Student: How does a binder grip a surface where exposed hydrophobic side chains lie beside charged ones? It has to cover the former while giving the latter polar partners. The target here is a lysozyme inhibitor LprI N-terminal domain-containing protein from Pseudomonadota.

Target sequence: MESKLWGIWLCALIAGAAPSFASAQTSVDCNAKPTVVDRLVCSDQTLLNLDAKFARAYAAAKAGSGDLKALSTRAQADLKWRQENCRDSDCLEEWYNNITPQYQALAKNSRISTAPARKPAGSDNSLLAGELLRAYLANGIAADAKYRGKPVDIRGVVQEVGRDAGGDPYVALWADDPYRSVKLVFATAQEGMLAQLRRGESIQRRCVGLGMAFQTPILDCRFEGNLPTGNSARPRSEVSGMLAEADRLDTLCRGGAANSQATEVACSERELIMKQIRYVGWCWGHANDLGYQRKWVQCAPGD

Starting minibinder, 72 residues: MYKGLSFRNTQRANNHLHALYRKILARGGSREEIEREIEKTLDRIEEEFKDSGVPDIREIARSLLYKEFFGE

The two are predicted to dock like this:
Amino acid sequence: MESKLWGIWLCALIAGAAPSFASAQTSVDCNAKPTVVDRLVCSDQTLLNLDAKFARAYAAAKAGSGDLKALSTRAQADLKWRQENCRDSDCLEEWYNNITPQYQALAKNSRISTAPARKPAGSDNSLLAGELLRAYLANGIAADAKYRGKPVDIRGVVQEVGRDAGGDPYVALWADDPYRSVKLVFATAQEGMLAQLRRGESIQRRCVGLGMAFQTPILDCRFEGNLPTGNSARPRSEVSGMLAEADRLDTLCRGGAANSQATEVACSERELIMKQIRYVGWCWGHANDLGYQRKWVQCAPGD
Amino acid sequence: MYKGLSFRNTQRANNHLHALYRKILARGGSREEIEREIEKTLDRIEEEFKDSGVPDIREIARSLLYKEFFGE
């Protein structure tokens, strides 16, 4: 009965048996080696070290958990996926590197997220990535009415930092489903900030909801911070990043291959950021400027 | 969504779908224009994953995109 180790893990955790077993527990059986995963992990010291790191992260998440049943159910699903889908060491390294930071963050966020349910007026309106996902799964029409096209102060744990097929940088936040995330899309000018993020780090951003597509809620995070009133231009120092990004997108839009997806996305992104720049009081030249005279200027009446 | 793809490769395939979704959300378009963009996206997915062992990935992605944009 080779699969009994998973039941042994669960029984030991549920029964509240002496905690002295926690540091020796692993997610694989190196004695019987009943699966490909067990044989691969047990024969490779790098994978054994990664498994030990995962076991420690799970124990820490368990120690801080307010819902042991939900944690156990998640761990069972994650391990089931690994056993069924990984057939080589590269898959296993990828799995450990993706999963372990999520459990490390659960340990931290569980202690932090037990804060009072009541929020003071005008203070913490933030939404966990998991709460956003659950809202969409429960009723997508109601979720869109509340979040689509609206400011959302989203927080969560970094699952991945990457670029999509159009070249836009993004952060995927872990949501309580192990195979789903919330995707935060950023501007290229923000890549420096994104490059400093690590998997398992907690972040919070004010974004605009874009709905849910392909089982993933998506948010536009390209503009952060409070918008000024529409009565005056923001100082150039406050908008210089937006202006630089618009110049980059203009170069890609005008100089790119006419039929490439990257060119089309750059042109669309340029249109969006131009509207944001104009909202903060900056224009691409004055109304009467010739093309070669145009530069970023504070908007004047009639522009 | 793509039986037979690794977790990372599933995310890479979905990055194509998400990029198209955001593009259409920002621009709009006629049904005909959106269908042309879908075909370009499907071409890129098929080429990237041609050796993945998922021979019907193009038609899986097509079904997802048509359901998303047209309710079909």

Tutor: The binder's first helix meets both chemistries: R22 forms salt bridges with target D164 and D168, N15 and H18 hydrogen-bond to target K183, and L17 joins the third helix around target F214. All structures and outcomes here are computed, with no experimental confirmation. Each design is compared with the parent, the best one so far.

Student: Is predicted binding lower or higher after the binder swaps N15Q/L25H/E68P?

Tutor: Much lower, and the complex cannot be placed reliably. In the parent, N15 hydrogen-bonds to target Y170 and K183, L25 rests on target L210, and E68 lies against target A213 and F214. Longer glutamine may misalign those bonds, histidine brings polarity to a greasy contact, and proline may distort the third helix. Their effects cannot be separated.

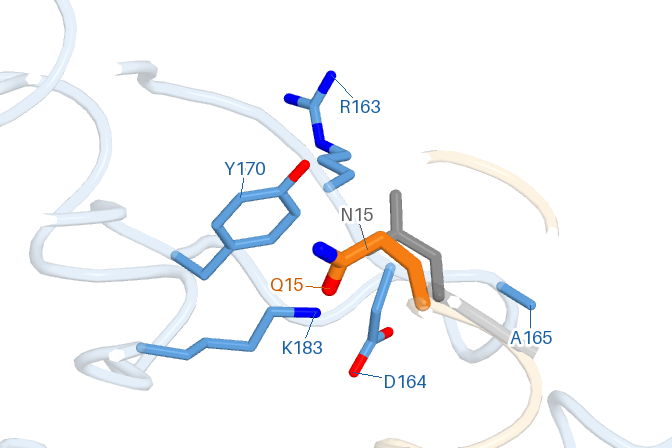
N15Q near target D164, Y170 and K183, with the old side chain gray, the new one orange and target residues blue. Each close-up shows one of several predicted models, with close polar atoms joined by dashes; the text follows the consensus of the predictions, so the two can differ.

Student: Would E37F bind less well than the parent?

Tutor: No, it is predicted to bind about as well. The pose shifts, but neither side chain at this second-helix position keeps a target contact. The parent stays.

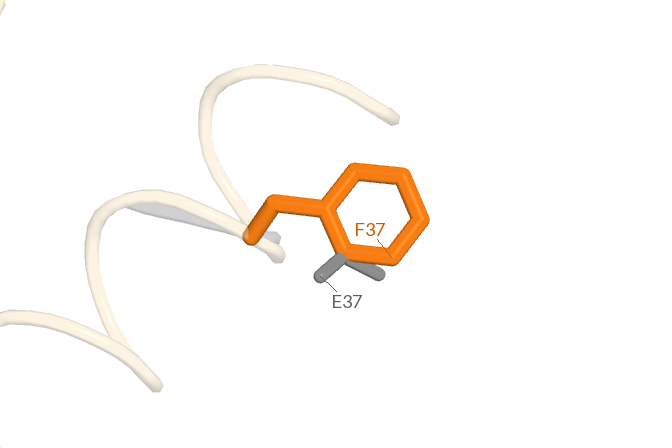
E37F, with no target residue close enough to draw.

Student: Does M1Q/R22H/L65V bind less well?

Tutor: Yes, far less well in the prediction, with no dependable pose. Histidine is shorter than arginine and mostly neutral, so it probably cannot replace the bridges to target D164 and D168. Valine may also fall short of target F214, which binder L65 contacts and M1 only grazes.

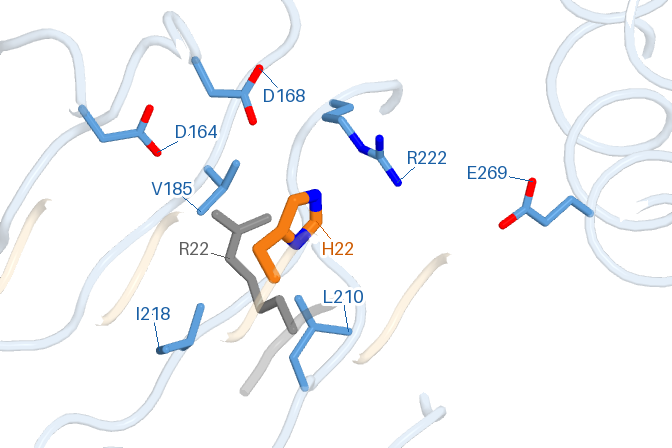
R22H near target D164, D168 and V185.

Student: Verdict on K3P/I24V/E68Q?

Tutor: Beneficial, as modelled, and this becomes the parent. Binder Q68 still lies against target A213 and F214 and adds a hydrogen bond to the F214 backbone; its amide can both donate and accept. Binder V24 brushes target L272 and Q276, while loop position 3 remains without a steady partner. The new bond may help, but no swap is isolated.

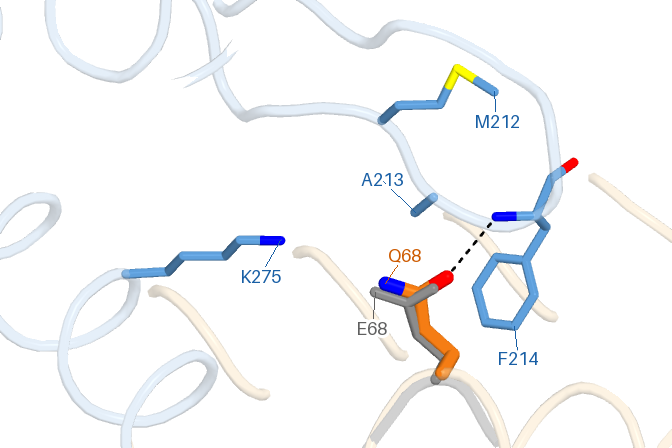
E68Q beside target M212, A213, F214 and K275.

Student: Is G4D/A19H/R22F likely to hurt the interaction?

Tutor: Yes, it likely hurts badly, leaving the pose uncertain. Phenylalanine cannot supply R22's charge to the target aspartates, and histidine may crowd the spot where little A19 meets target A165. Binder G4, in a loop, has no stable contact to lose.

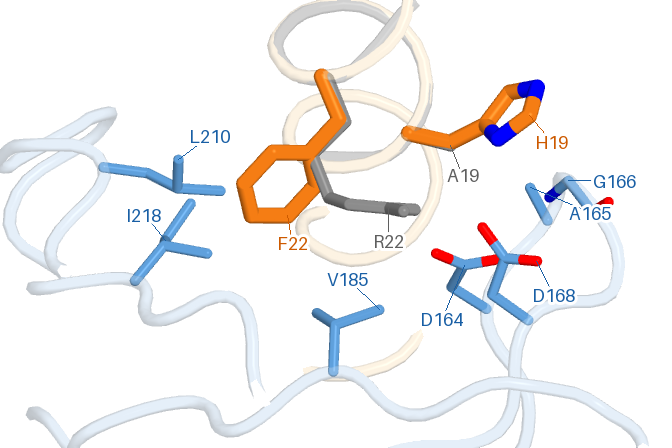
R22F and A19H near target D164, A165 and D168.

Student: Rate L17Y/A26D/E72L as positive, negative or null for affinity.

Tutor: Negative, the prediction says. Binder Y17 still meets target F214, but D26 only skims target Y279 and R222, whereas alanine sits against Y279. The binder's last residue loses a faint touch on target V265. Poorer packing may be responsible, despite new hydrogen bonds elsewhere to the target backbone.

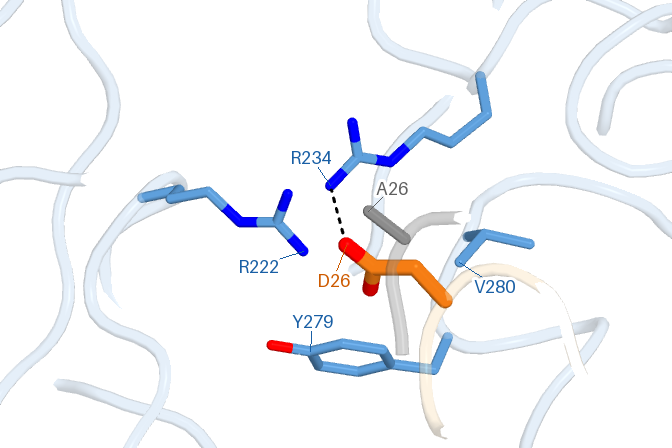
A26D near target R222 and Y279.

Student: Is binding lower or higher after S6T?

Tutor: Neither; it is computed to be essentially the same, so the parent stays. Both small hydroxyl side chains in this loop merely graze target E94.

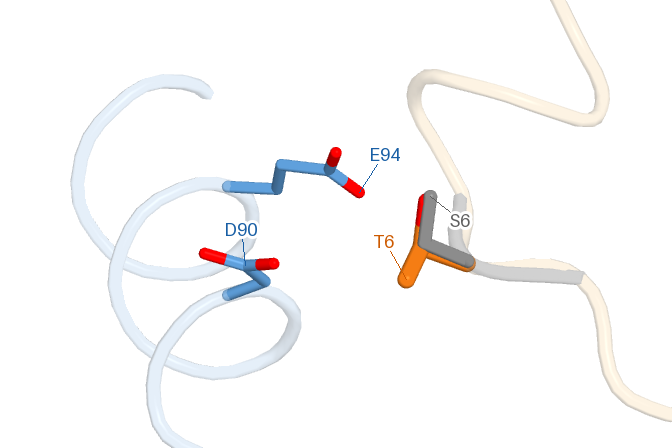
S6T near target D90 and E94.

Student: Would S6T/H16F/Q68E bind less well than the parent?

Tutor: No, it is expected to bind better, and all three swaps carry forward. Binder F16 rests on target A165 as histidine does, perhaps suiting that methyl group better. Restoring E68 gives up its bond to the target F214 backbone, but the pose shifts and binder Y2 bonds there instead. Binder M1 moves from F214 onto target W81 and Y179. S6T alone is neutral, which points toward the other swaps or the combination.

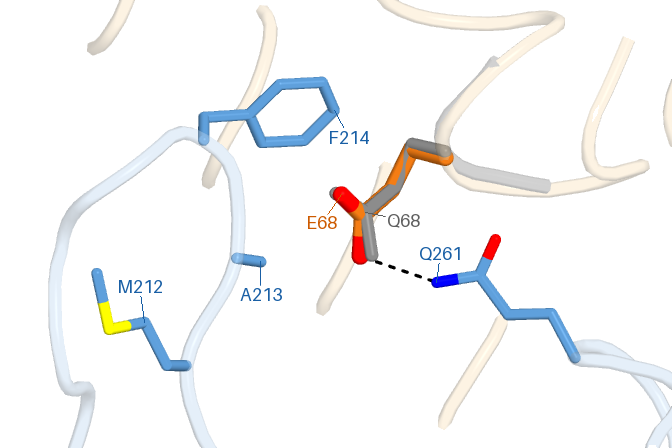
Q68E beside target A213, F214 and Q261.

Student: Does H18W/R22N/F69W bind less well?

Tutor: Yes, predicted binding falls sharply, and no trustworthy pose emerges. Binder H18 nestles among target K183, F214, T216 and I218, hydrogen-bonding to K183 and T216, where tryptophan is probably too bulky. Binder F69 has no steady contact. Asparagine removes R22's charge, so a large loss again accompanies its replacement, though always alongside other swaps.

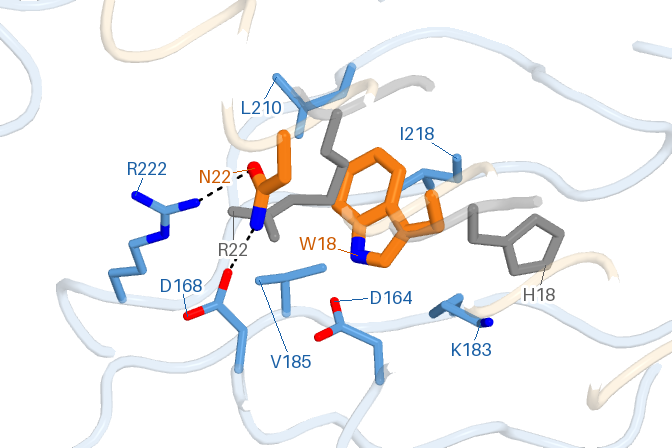
H18W and R22N near target D164, D168, K183 and I218.

Student: Verdict on F16L/A26R/F69H?

Tutor: Strongly detrimental, as modelled. Binder R26 gains a salt bridge to target D168, and hydrogen bonds to target R248 and Q261 appear. Yet binder L16 hardly reaches target A165, and the shifted pose loses the M1 and Y2 contacts just described. Those losses may outweigh the gains, since new polar pairs must pay for shedding water.

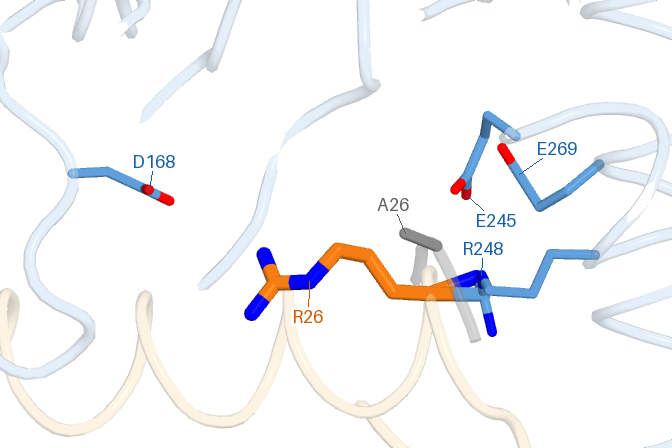
A26R near target D168 and R248.

Student: Is F7N/F16M/F69M likely to hurt?

Tutor: Yes, it is expected to hurt greatly, and the binder's placement becomes unreliable. In the parent's first helix, F7 lies against target E94, N98 and Y179, a broad surface that small, polar asparagine probably covers poorly. The ring on target A165 also goes, so the blame is unresolved.

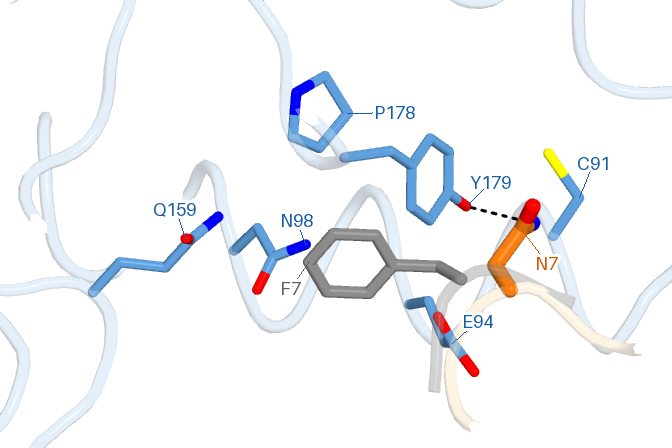
F7N near target E94, N98 and Y179.

Student: How would you rate G28W/L64R/E68L for affinity?

Tutor: Strongly negative by prediction, with no credible pose. Binder L64 and E68 both help cover target F214, while G28 sits in a loop without a partner. Putting charged arginine against that nonpolar ring is a plausible cost, though not a demonstrated one.

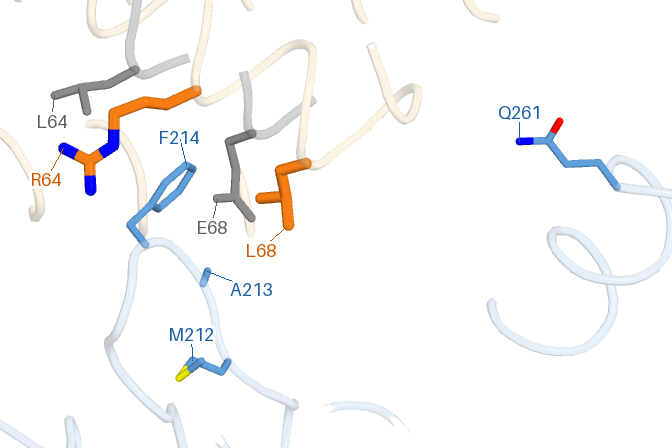
E68L and L64R near target A213 and F214.

Student: Is binding lower or higher after L17M/A26G/R44W?

Tutor: Far lower, as computed. Binder M17 keeps the contact with target F214. On the second helix, however, R44 leans on target A165 and hydrogen-bonds to its backbone, and tryptophan does neither. The pose shifts, and binder N15 loses its hold on target D164 and A165 while gaining packing on Y170. Glycine may also loosen the first helix.

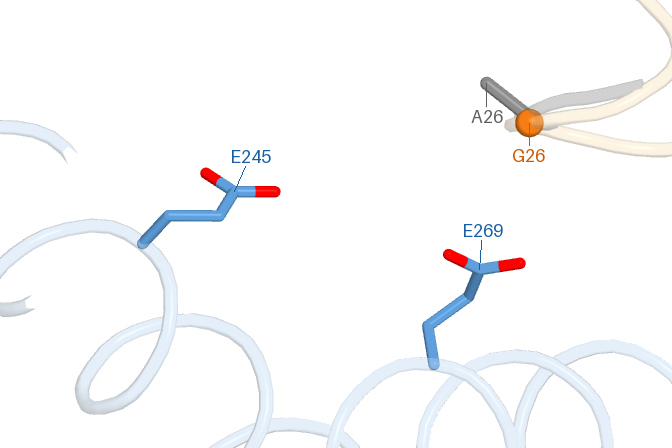
A26G near target E245 and E269.

Student: Would Y2R/N15D/L25I bind less well?

Tutor: Yes, it is predicted to bind far less well, without a settled pose. Aspartate replaces N15's neutral amide with a negative charge beside target D164, suggesting repulsion. The other swaps may disturb Y2's bond to target F214 and L25's fit on target L210.

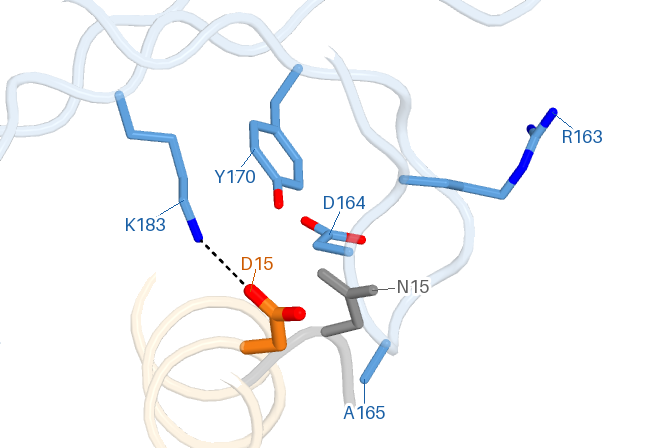
N15D near target D164, Y170 and K183.

Student: Does A19F/V24L/E68A bind less well?

Tutor: Yes, less well in the model. Binder F19 keeps target D164 and A165 and adds G166, so a large residue can fit, though the pose shifts. Binder A68 retains target F214 but loses A213, and position 24 has no steady contact. Either the shift or the thinner packing could matter.

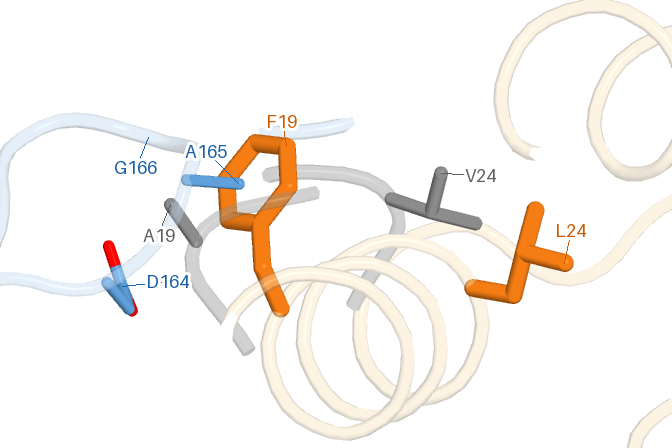
A19F and V24L, with target D164, A165 and G166.

Student: Verdict on A13L?

Tutor: Beneficial by prediction, and it is kept. Neither residue holds a target contact, so direct contacts don't explain the gain. Binder N15 now settles against target Y170, suggesting that leucine subtly adjusts how the first helix sits.

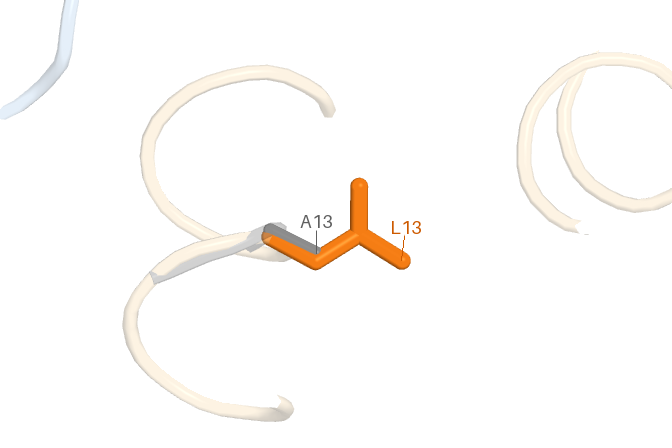
A13L, with no target residue close enough to draw.

Student: Which design is best overall?

Tutor: That one, carrying K3P/S6T/A13L/H16F/I24V, with position 68 back to glutamate. Its interface is confidently modelled, and its predicted binding is far better than the start's.

Final sequence: MYPGLTFRNTQRLNNFLHALYRKVLARGGSREEIEREIEKTLDRIEEEFKDSGVPDIREIARSLLYKEFFGE

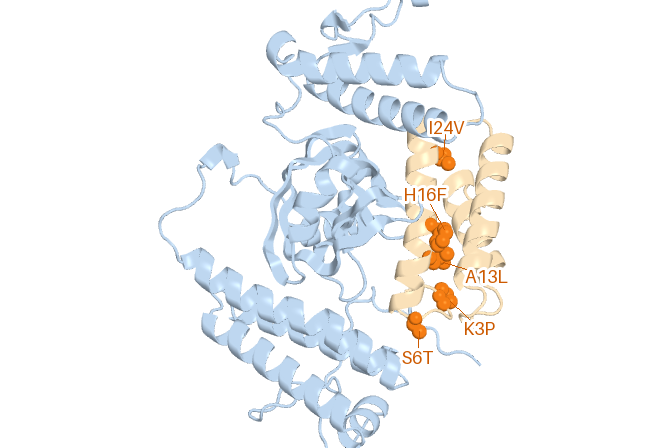
The final complex, with the target pale blue, the binder pale orange and side chains that differ from the start as orange spheres.

Student: What does this target want from a binder?

Tutor: The predictions favor a polar center on the first helix: positive R22 for target D164 and D168, a short neutral amide at 15 for target Y170 and K183, compact H18 for K183, and Q11 for target E160. Around it they favor nonpolar cover: binder L17, L64 and L65 on target F214, F7 on target Y179, F16 on target A165, Y21 on target A213 and I218, and L25 on target L210. Glutamate or glutamine suits binder position 68, while binder Y2 and R44 bond to the target backbone.

They disfavor designs that remove R22's charge, put an acid at 15 or a charge at 64, enlarge 18 or 19, or introduce helix breakers. Most of these preferences are inferred from grouped swaps or contacts alone, so each remains tentative.